# Side-chain variants of a minibinder against DNA polymerase V

The binder covers a surface of DNA polymerase V built around a helix near the start of the target sequence, together with neighboring helical residues and loops, including the C-terminal tail. It is a mixed patch, with aromatic rings set among arginines and acidic side chains.

Target sequence: MPRHYEIDSARRASIKREPNGRQTVTTEAFVSQLALINFHWSCRQANQWIETYVTVFKDISTQEGENRTFMLFNPNGGR

Starting binder, 92 residues: SSEARIERAARRIVRLLERDQNDSPRFRRRLMRLIERAIEVLDAAANDPDLSEYLQNIFRTYRNDFRQKKRQLARGRLNYRDLKSHALLFVD

Co-folded model of the target and the binder:
């Protein structure tokens, strides 16, 4: 059973930083980082974790389905 | 263990934020002491040779995050909900 700080570390490793400073996380990238440390989550599980534990985000997805794109609103105040 | 000490420090932050809703100078001093303790235990874990390099790096990252929270509190700009979410990462 992974600890929450291990899960969040995988989420941090999945952050894409754009040239304009915007930071995003996709569900598939997060799941892939978790798999690298032997935590095999579905996209649904990963999304539920983000929605529970990450306080400063916005779902900016342009497509339906479980692979979401989350934008971090406040990099200095958020994770 | 280092992990148990971190969990206890984080739990104290969570309990204060859940009980005390009066954003007074006394509350801020108490919170500052708890954040400083969390930094201390995370820093010790980040340098603990008995922990894997993987865990050391994780705890170093969160030590830096709590240092940022300390600076935000000192400037009167700390989002307490955000701090609670950070602390909850260490509380099962």
């Amino acid at each position: 059973m992974p600890r929450h700080y291990e899960i969040d570390s995988a989420r941090r490793a999945s952050i894409k930083r754009e040239p304009n400073g915007r930071q995003t996380v996709t569900t598939e990238a997060f799941v892939s980082q978790l798999a690298l440390i032997n935590f095999h989550w579905s996209c649904r599980q990963a999304n539920q974790w983000i929605e529970t534990y990450v306080t400063v985000f916005k779902d900016i997805s342009t497509q339906e389905g479980e692979n979401r794109t989350f934008m971090l609103f406040n990099p200095n105040g958020g994770r | 263990s280092s992990e148990a000490r971190i969990e206890r420090a984080a739990r104290r932050i969570v309990r204060l934020l859940e009980r005390d809703q009066n954003d007074s100078p006394r509350f801020r001093r108490r919170l500052m002491r708890l954040i400083e303790r969390a930094i201390e235990v995370l820093d010790a874990a980040a340098n603990d040779p008995d922990l894997s390099e993987y865990l050391q790096n994780i705890f170093r990252t969160y030590r830096n995050d709590f240092r940022q929270k300390k600076r935000q509190l000192a400037r009167g700009r700390l989002n307490y909900r955000d701090l609670k979410s950070h602390a909850l990462l260490f509380v099962d």

All structures and outcomes here are computed: a structure prediction model, rather than an experiment, judges each variant.

The starting binder engages mainly through helices 3 and 4. Its I58, F59, Y62, L89 and F90 gather around target Y5, while its E7 and D92 form salt bridges with target R3, and its D65 with target R12. Each mutation is made in the binder and compared with the baseline, the best design so far.

## Q72A

Q72A is predicted to be harmless, scoring about level with the start. Neither glutamine nor alanine holds a steady target contact from this helix 3 position. Binder H86 loses its packing against target R79 at no apparent cost, and the baseline stays.

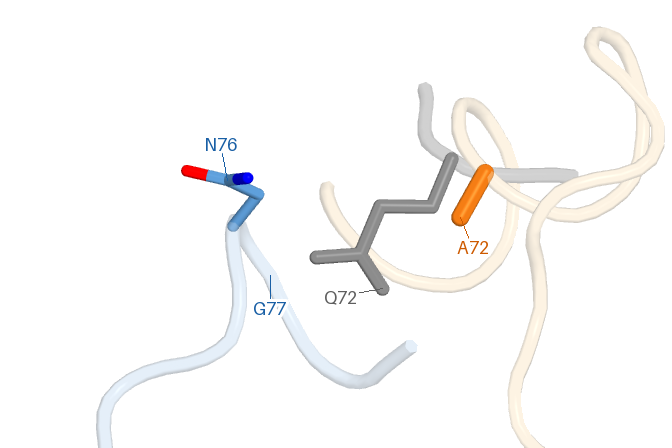
Q72A near target N76 and G77, with the old side chain in gray, the new one in orange and target residues in blue. Only one of the repeated predictions is pictured each time, with dashes for its possible hydrogen bonds; the description keeps to bonds found in a majority of the models.

## D82A

Computed binding is essentially unchanged by D82A. The aspartate on helix 4 hydrogen-bonds to target T55, which alanine only grazes. That bond appears dispensable here, but with nothing gained, D82 remains.

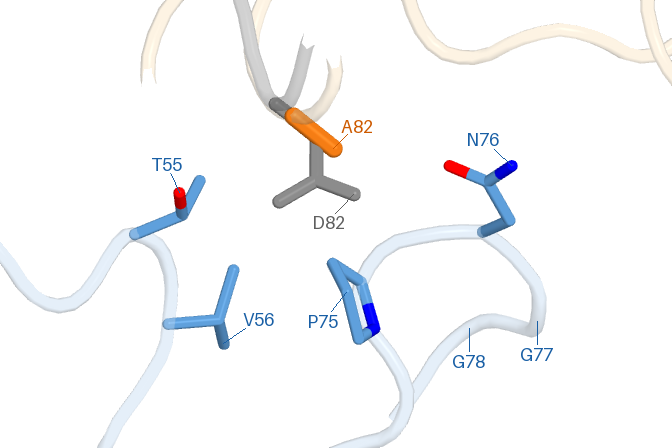
D82A with target T55, P75 and N76.

## L89W

L89W is predicted to destabilize the complex severely. From helix 4, leucine nestles among target H4, Y5, D8, W49 and R79, and its backbone hydrogen-bonds to that of Y5. With tryptophan the model cannot place the binder reliably, plausibly because the indole is too large for the site. Leucine stays.

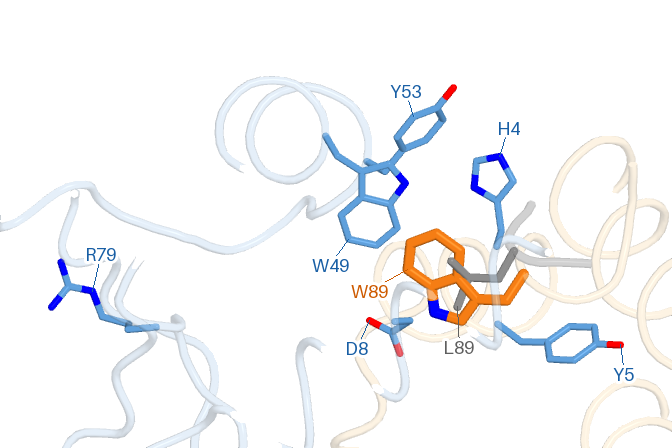
L89W among target H4, Y5, D8, W49 and R79.

## L89F

L89F scores about the same as the baseline and is not carried forward. Phenylalanine retains the packing against target H4, Y5, D8 and W49 and reaches target Y53, while the R79 contact and the backbone bond disappear. The site seems to have room for a single nonpolar ring without rewarding it.

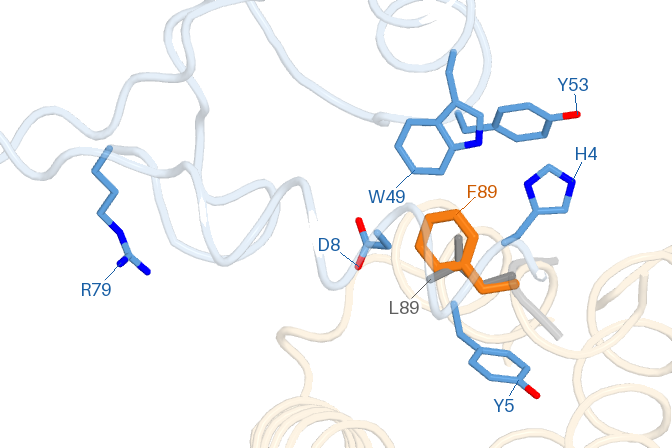
L89F among target H4, Y5, D8, W49 and Y53.

## K69E

K69E is predicted to be helpful and becomes the baseline. The helix 3 lysine hydrogen-bonds to the backbone of target G77, whereas glutamate has no stable partner. Elsewhere, binder Y62 gains a bond to the backbone of target S9, and binder L89 loses contact with target W49. The direct contacts do not explain the gain, though a negative charge may better suit a surface bearing several arginines.

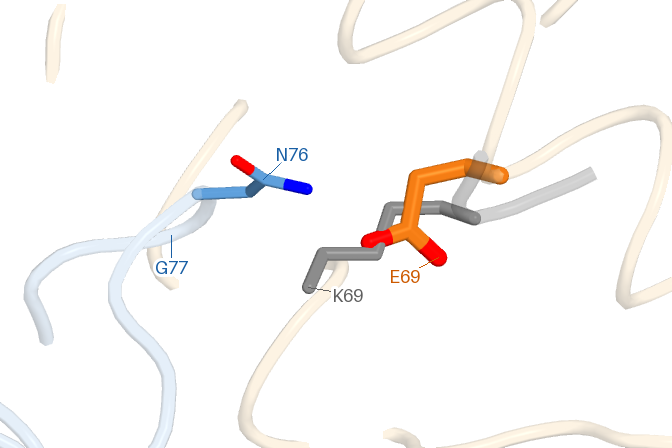
K69E beside target N76 and G77.

## D65Y

With D65Y, computed binding goes down. Tyrosine on helix 3 hydrogen-bonds to target R12 and lies against R12 and N76, but the aspartate's salt bridge is gone, as is binder Y62's packing against that arginine. The charge pair is probably worth more than the added surface, and D65 is retained.

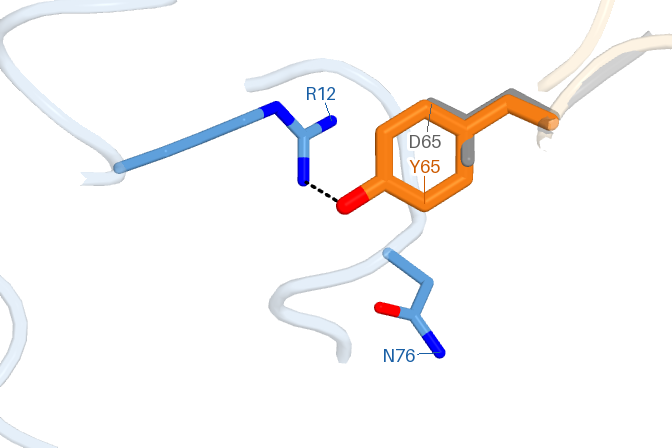
D65Y with target R12 and N76.

## D92Y

D92Y scores above the baseline and is kept. In the current baseline, the binder's terminal aspartate rests against target H4. Tyrosine preserves that contact and adds a backbone hydrogen bond to target R3. Binder F90 also gains a backbone bond to R3, and binder Y62 picks up packing against target Y5. The ring may help seat the end of the chain where its backbone can engage.

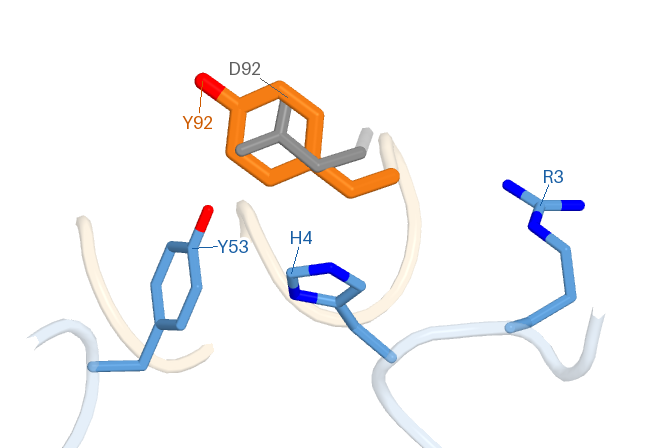
D92Y with target R3, H4 and Y53.

## T61D

T61D is predicted to be harmful, so threonine stays. On helix 3 it packs against target R12, which aspartate hardly reaches, and the variant also loses binder Y62's bond to the backbone of target S9. An acid near an arginine does not guarantee a salt bridge; here it seems merely to sacrifice packing.

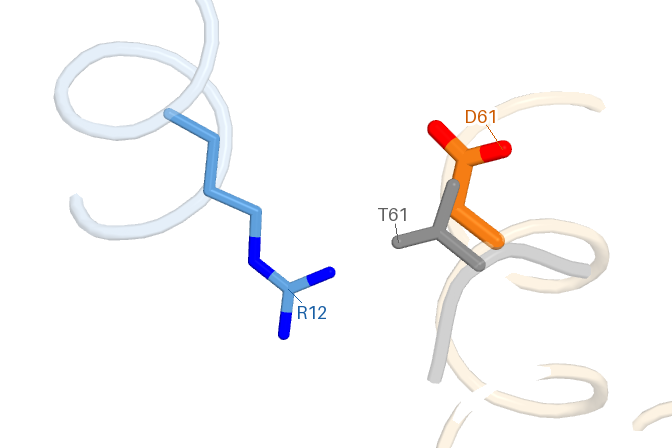
T61D beside target R12.

## F59V

Computed binding falls sharply with F59V, which is dropped. Phenylalanine extends from helix 3 to target Y5, while valine makes no lasting target contact. The short, branched side chain presumably leaves a gap beside the tyrosine ring.

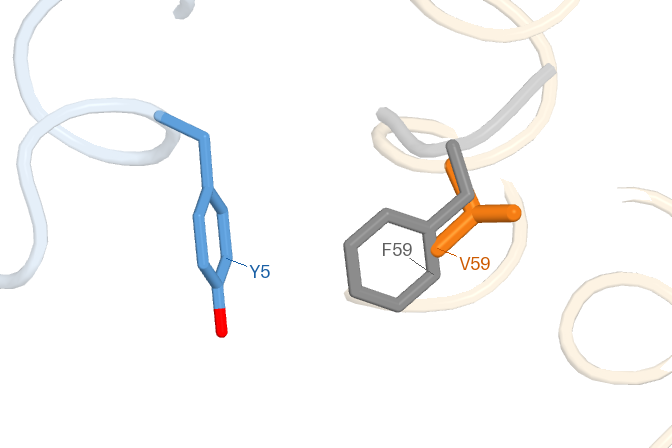
F59V beside target Y5.

## S85W

S85W scores below the baseline and is set aside. Serine on helix 4 hydrogen-bonds to target R79. Tryptophan instead lies against target Y53 and G78, and binder Y62 loses its packing against target D8. The new bulk apparently fails to repay the lost interactions.

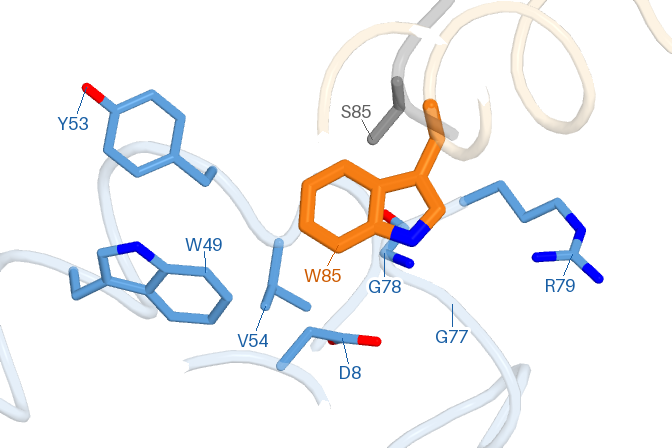
S85W with target Y53, G78, R79 and their neighbors.

## L89H

L89H is predicted to destabilize the complex, and leucine remains. Histidine keeps the contacts with target H4, Y5 and D8 and the backbone bond, exchanging target R79 for W49. Binder Y62, however, loses its packing against target D8 and its bond to target S9. Since phenylalanine is tolerated, polarity is a likelier problem than size: burying an imidazole costs it its bonds to water.

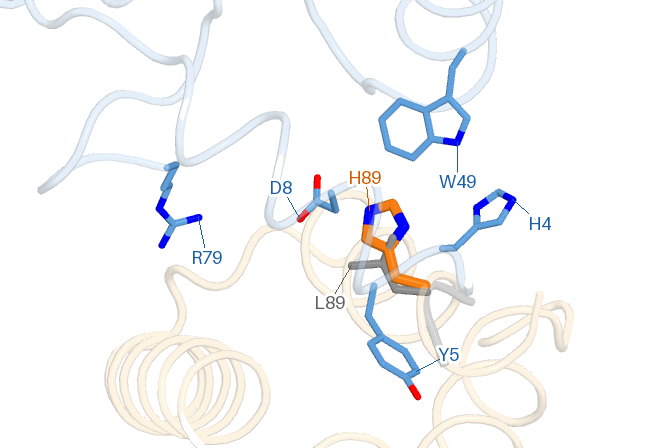
L89H among target H4, Y5, D8, W49 and R79.

## F90S

F90S scores far below the baseline and is discarded. This helix 4 phenylalanine packs against target Y5 and makes a backbone hydrogen bond to target R3; serine does neither. Binder Y62 and L89 shed contacts too, although L89 regains target W49. Removing the ring seems to unsettle the surrounding cluster.

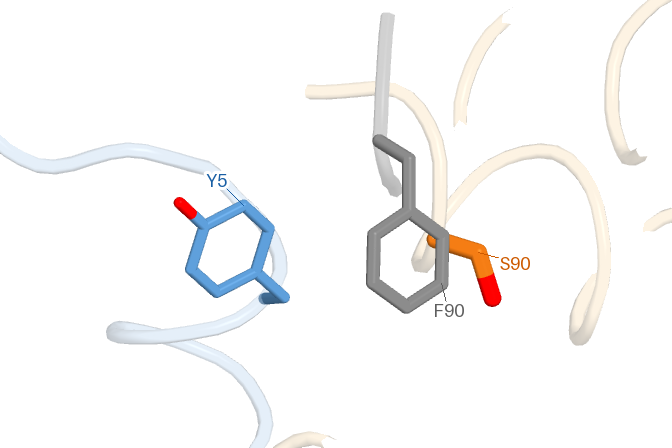
F90S beside target Y5.

## Y62N

Computed binding goes up with Y62N, making it the new baseline. The helix 3 tyrosine packs against target Y5, D8 and R12 and hydrogen-bonds to D8 and the S9 backbone, yet asparagine merely brushes R12. The contacts do not account for this result. It also cautions against blaming the earlier losses on Y62's shifting contacts.

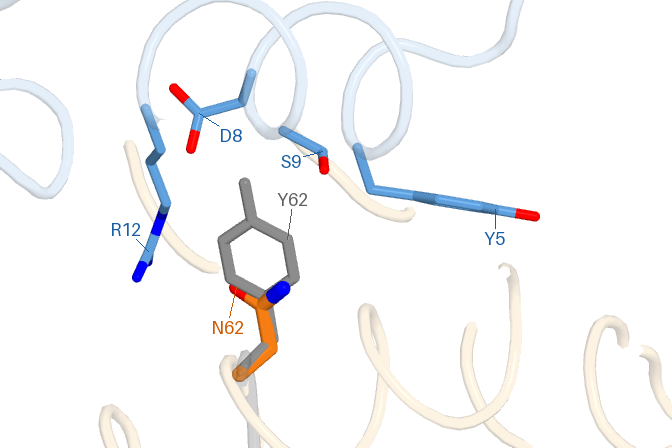
Y62N with target Y5, D8, S9 and R12.

## F59R

F59R is predicted to be very harmful and is not adopted. The ring that meets target Y5 is removed, and the model finds no trustworthy arrangement of the complex. Arginine has the length that valine lacks, so together the two variants suggest that this position needs both reach and nonpolar character.

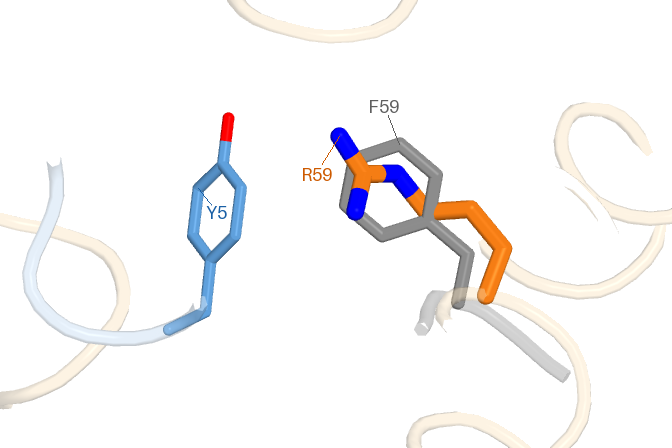
F59R laid onto the earlier design's pose, beside target Y5.

## F90M

F90M lowers computed binding, so phenylalanine stays. Methionine still touches target Y5, but the backbone bond to target R3 passes to binder V91. Binder L89 loses its packing against target Y5, binder Y92 its packing against target Y53, and binder D65 a salt bridge to target R79. A flexible hydrophobe seems a partial substitute for the ring, costing less than serine does on its own baseline.

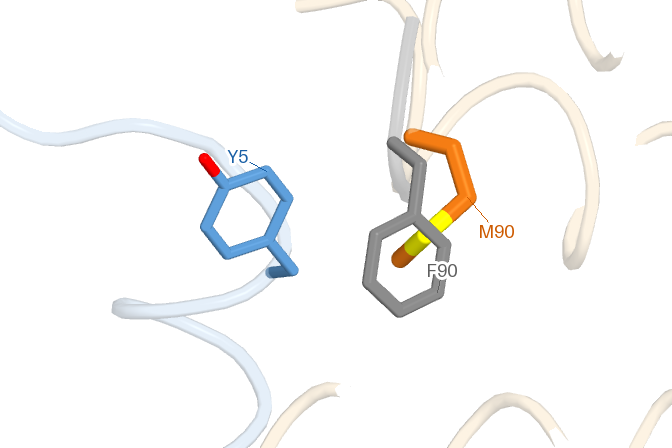
F90M beside target Y5.

## D82K

D82K scores below the baseline and is left behind. Aspartate now rests against target R79, whereas lysine only skims target N76, and binder D65 loses its salt bridge to R79. Given that alanine is harmless in the starting design, the penalty may come from putting a positive charge near the arginine.

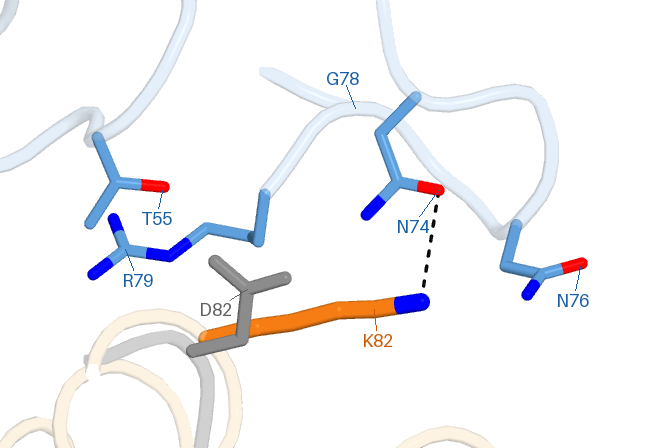
D82K with target T55, N76 and R79.

## Q72A revisited

On the K69E/D92Y/Y62N baseline, Q72A is predicted to stabilize the complex and is kept. Neither residue engages the target steadily, but binder Q68 now meets target G77, and binder E69 and L78 meet target N76, while binder D65's salt bridge to target R79 is lost. The smaller side chain may let the target's tail settle closer. The same mutation is neutral in the starting design, so its effect appears to depend on the background.

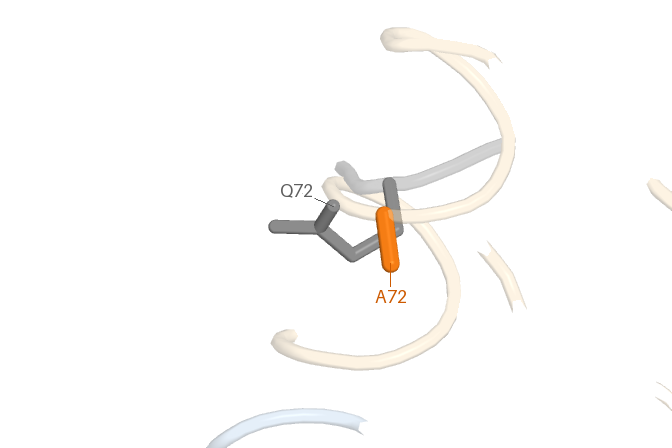
Q72A, with no target residue close enough to be drawn.

## K69E/D92Y/Y62N/Q72A

The best design of the series combines these four mutations. It scores far above the start, and its interface is predicted with confidence.

Final sequence: SSEARIERAARRIVRLLERDQNDSPRFRRRLMRLIERAIEVLDAAANDPDLSEYLQNIFRTNRNDFRQEKRALARGRLNYRDLKSHALLFVY

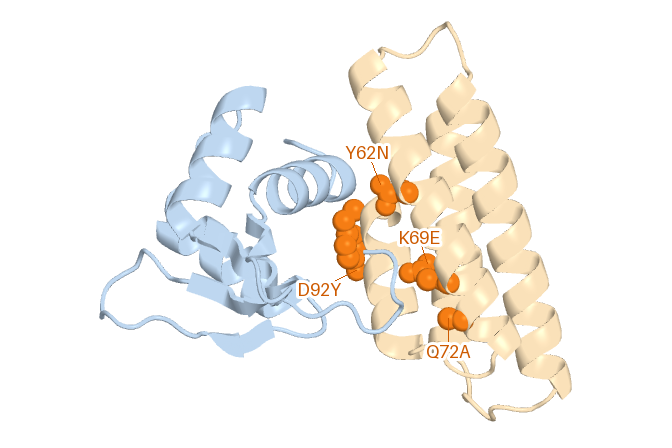
The final complex, with the target in pale blue, the binder in pale orange and the side chains of K69E/D92Y/Y62N/Q72A as orange spheres.

## What this target wants from a binder

Above all, the predictions favor a nonpolar cluster around target Y5: phenylalanine at binder positions 59 and 90, and leucine or phenylalanine at 89. Binder Y54 and I58 also pack against this target helix, though no variant tests them.

Around that core, they favor binder D65 paired with target R12, threonine at 61 against the same arginine, and tyrosine at 92 beside target H4. Facing the target's tail, glutamate is preferred to lysine at binder position 69. Smaller side chains can also serve, as with asparagine at 62 and, once the other mutations are present, alanine at 72.

The binder changes to avoid, on these predictions, are removing the ring at 59 or 90, tryptophan or histidine at 89, a bulky aromatic at 65 or 85, aspartate at 61 and a positive charge at 82.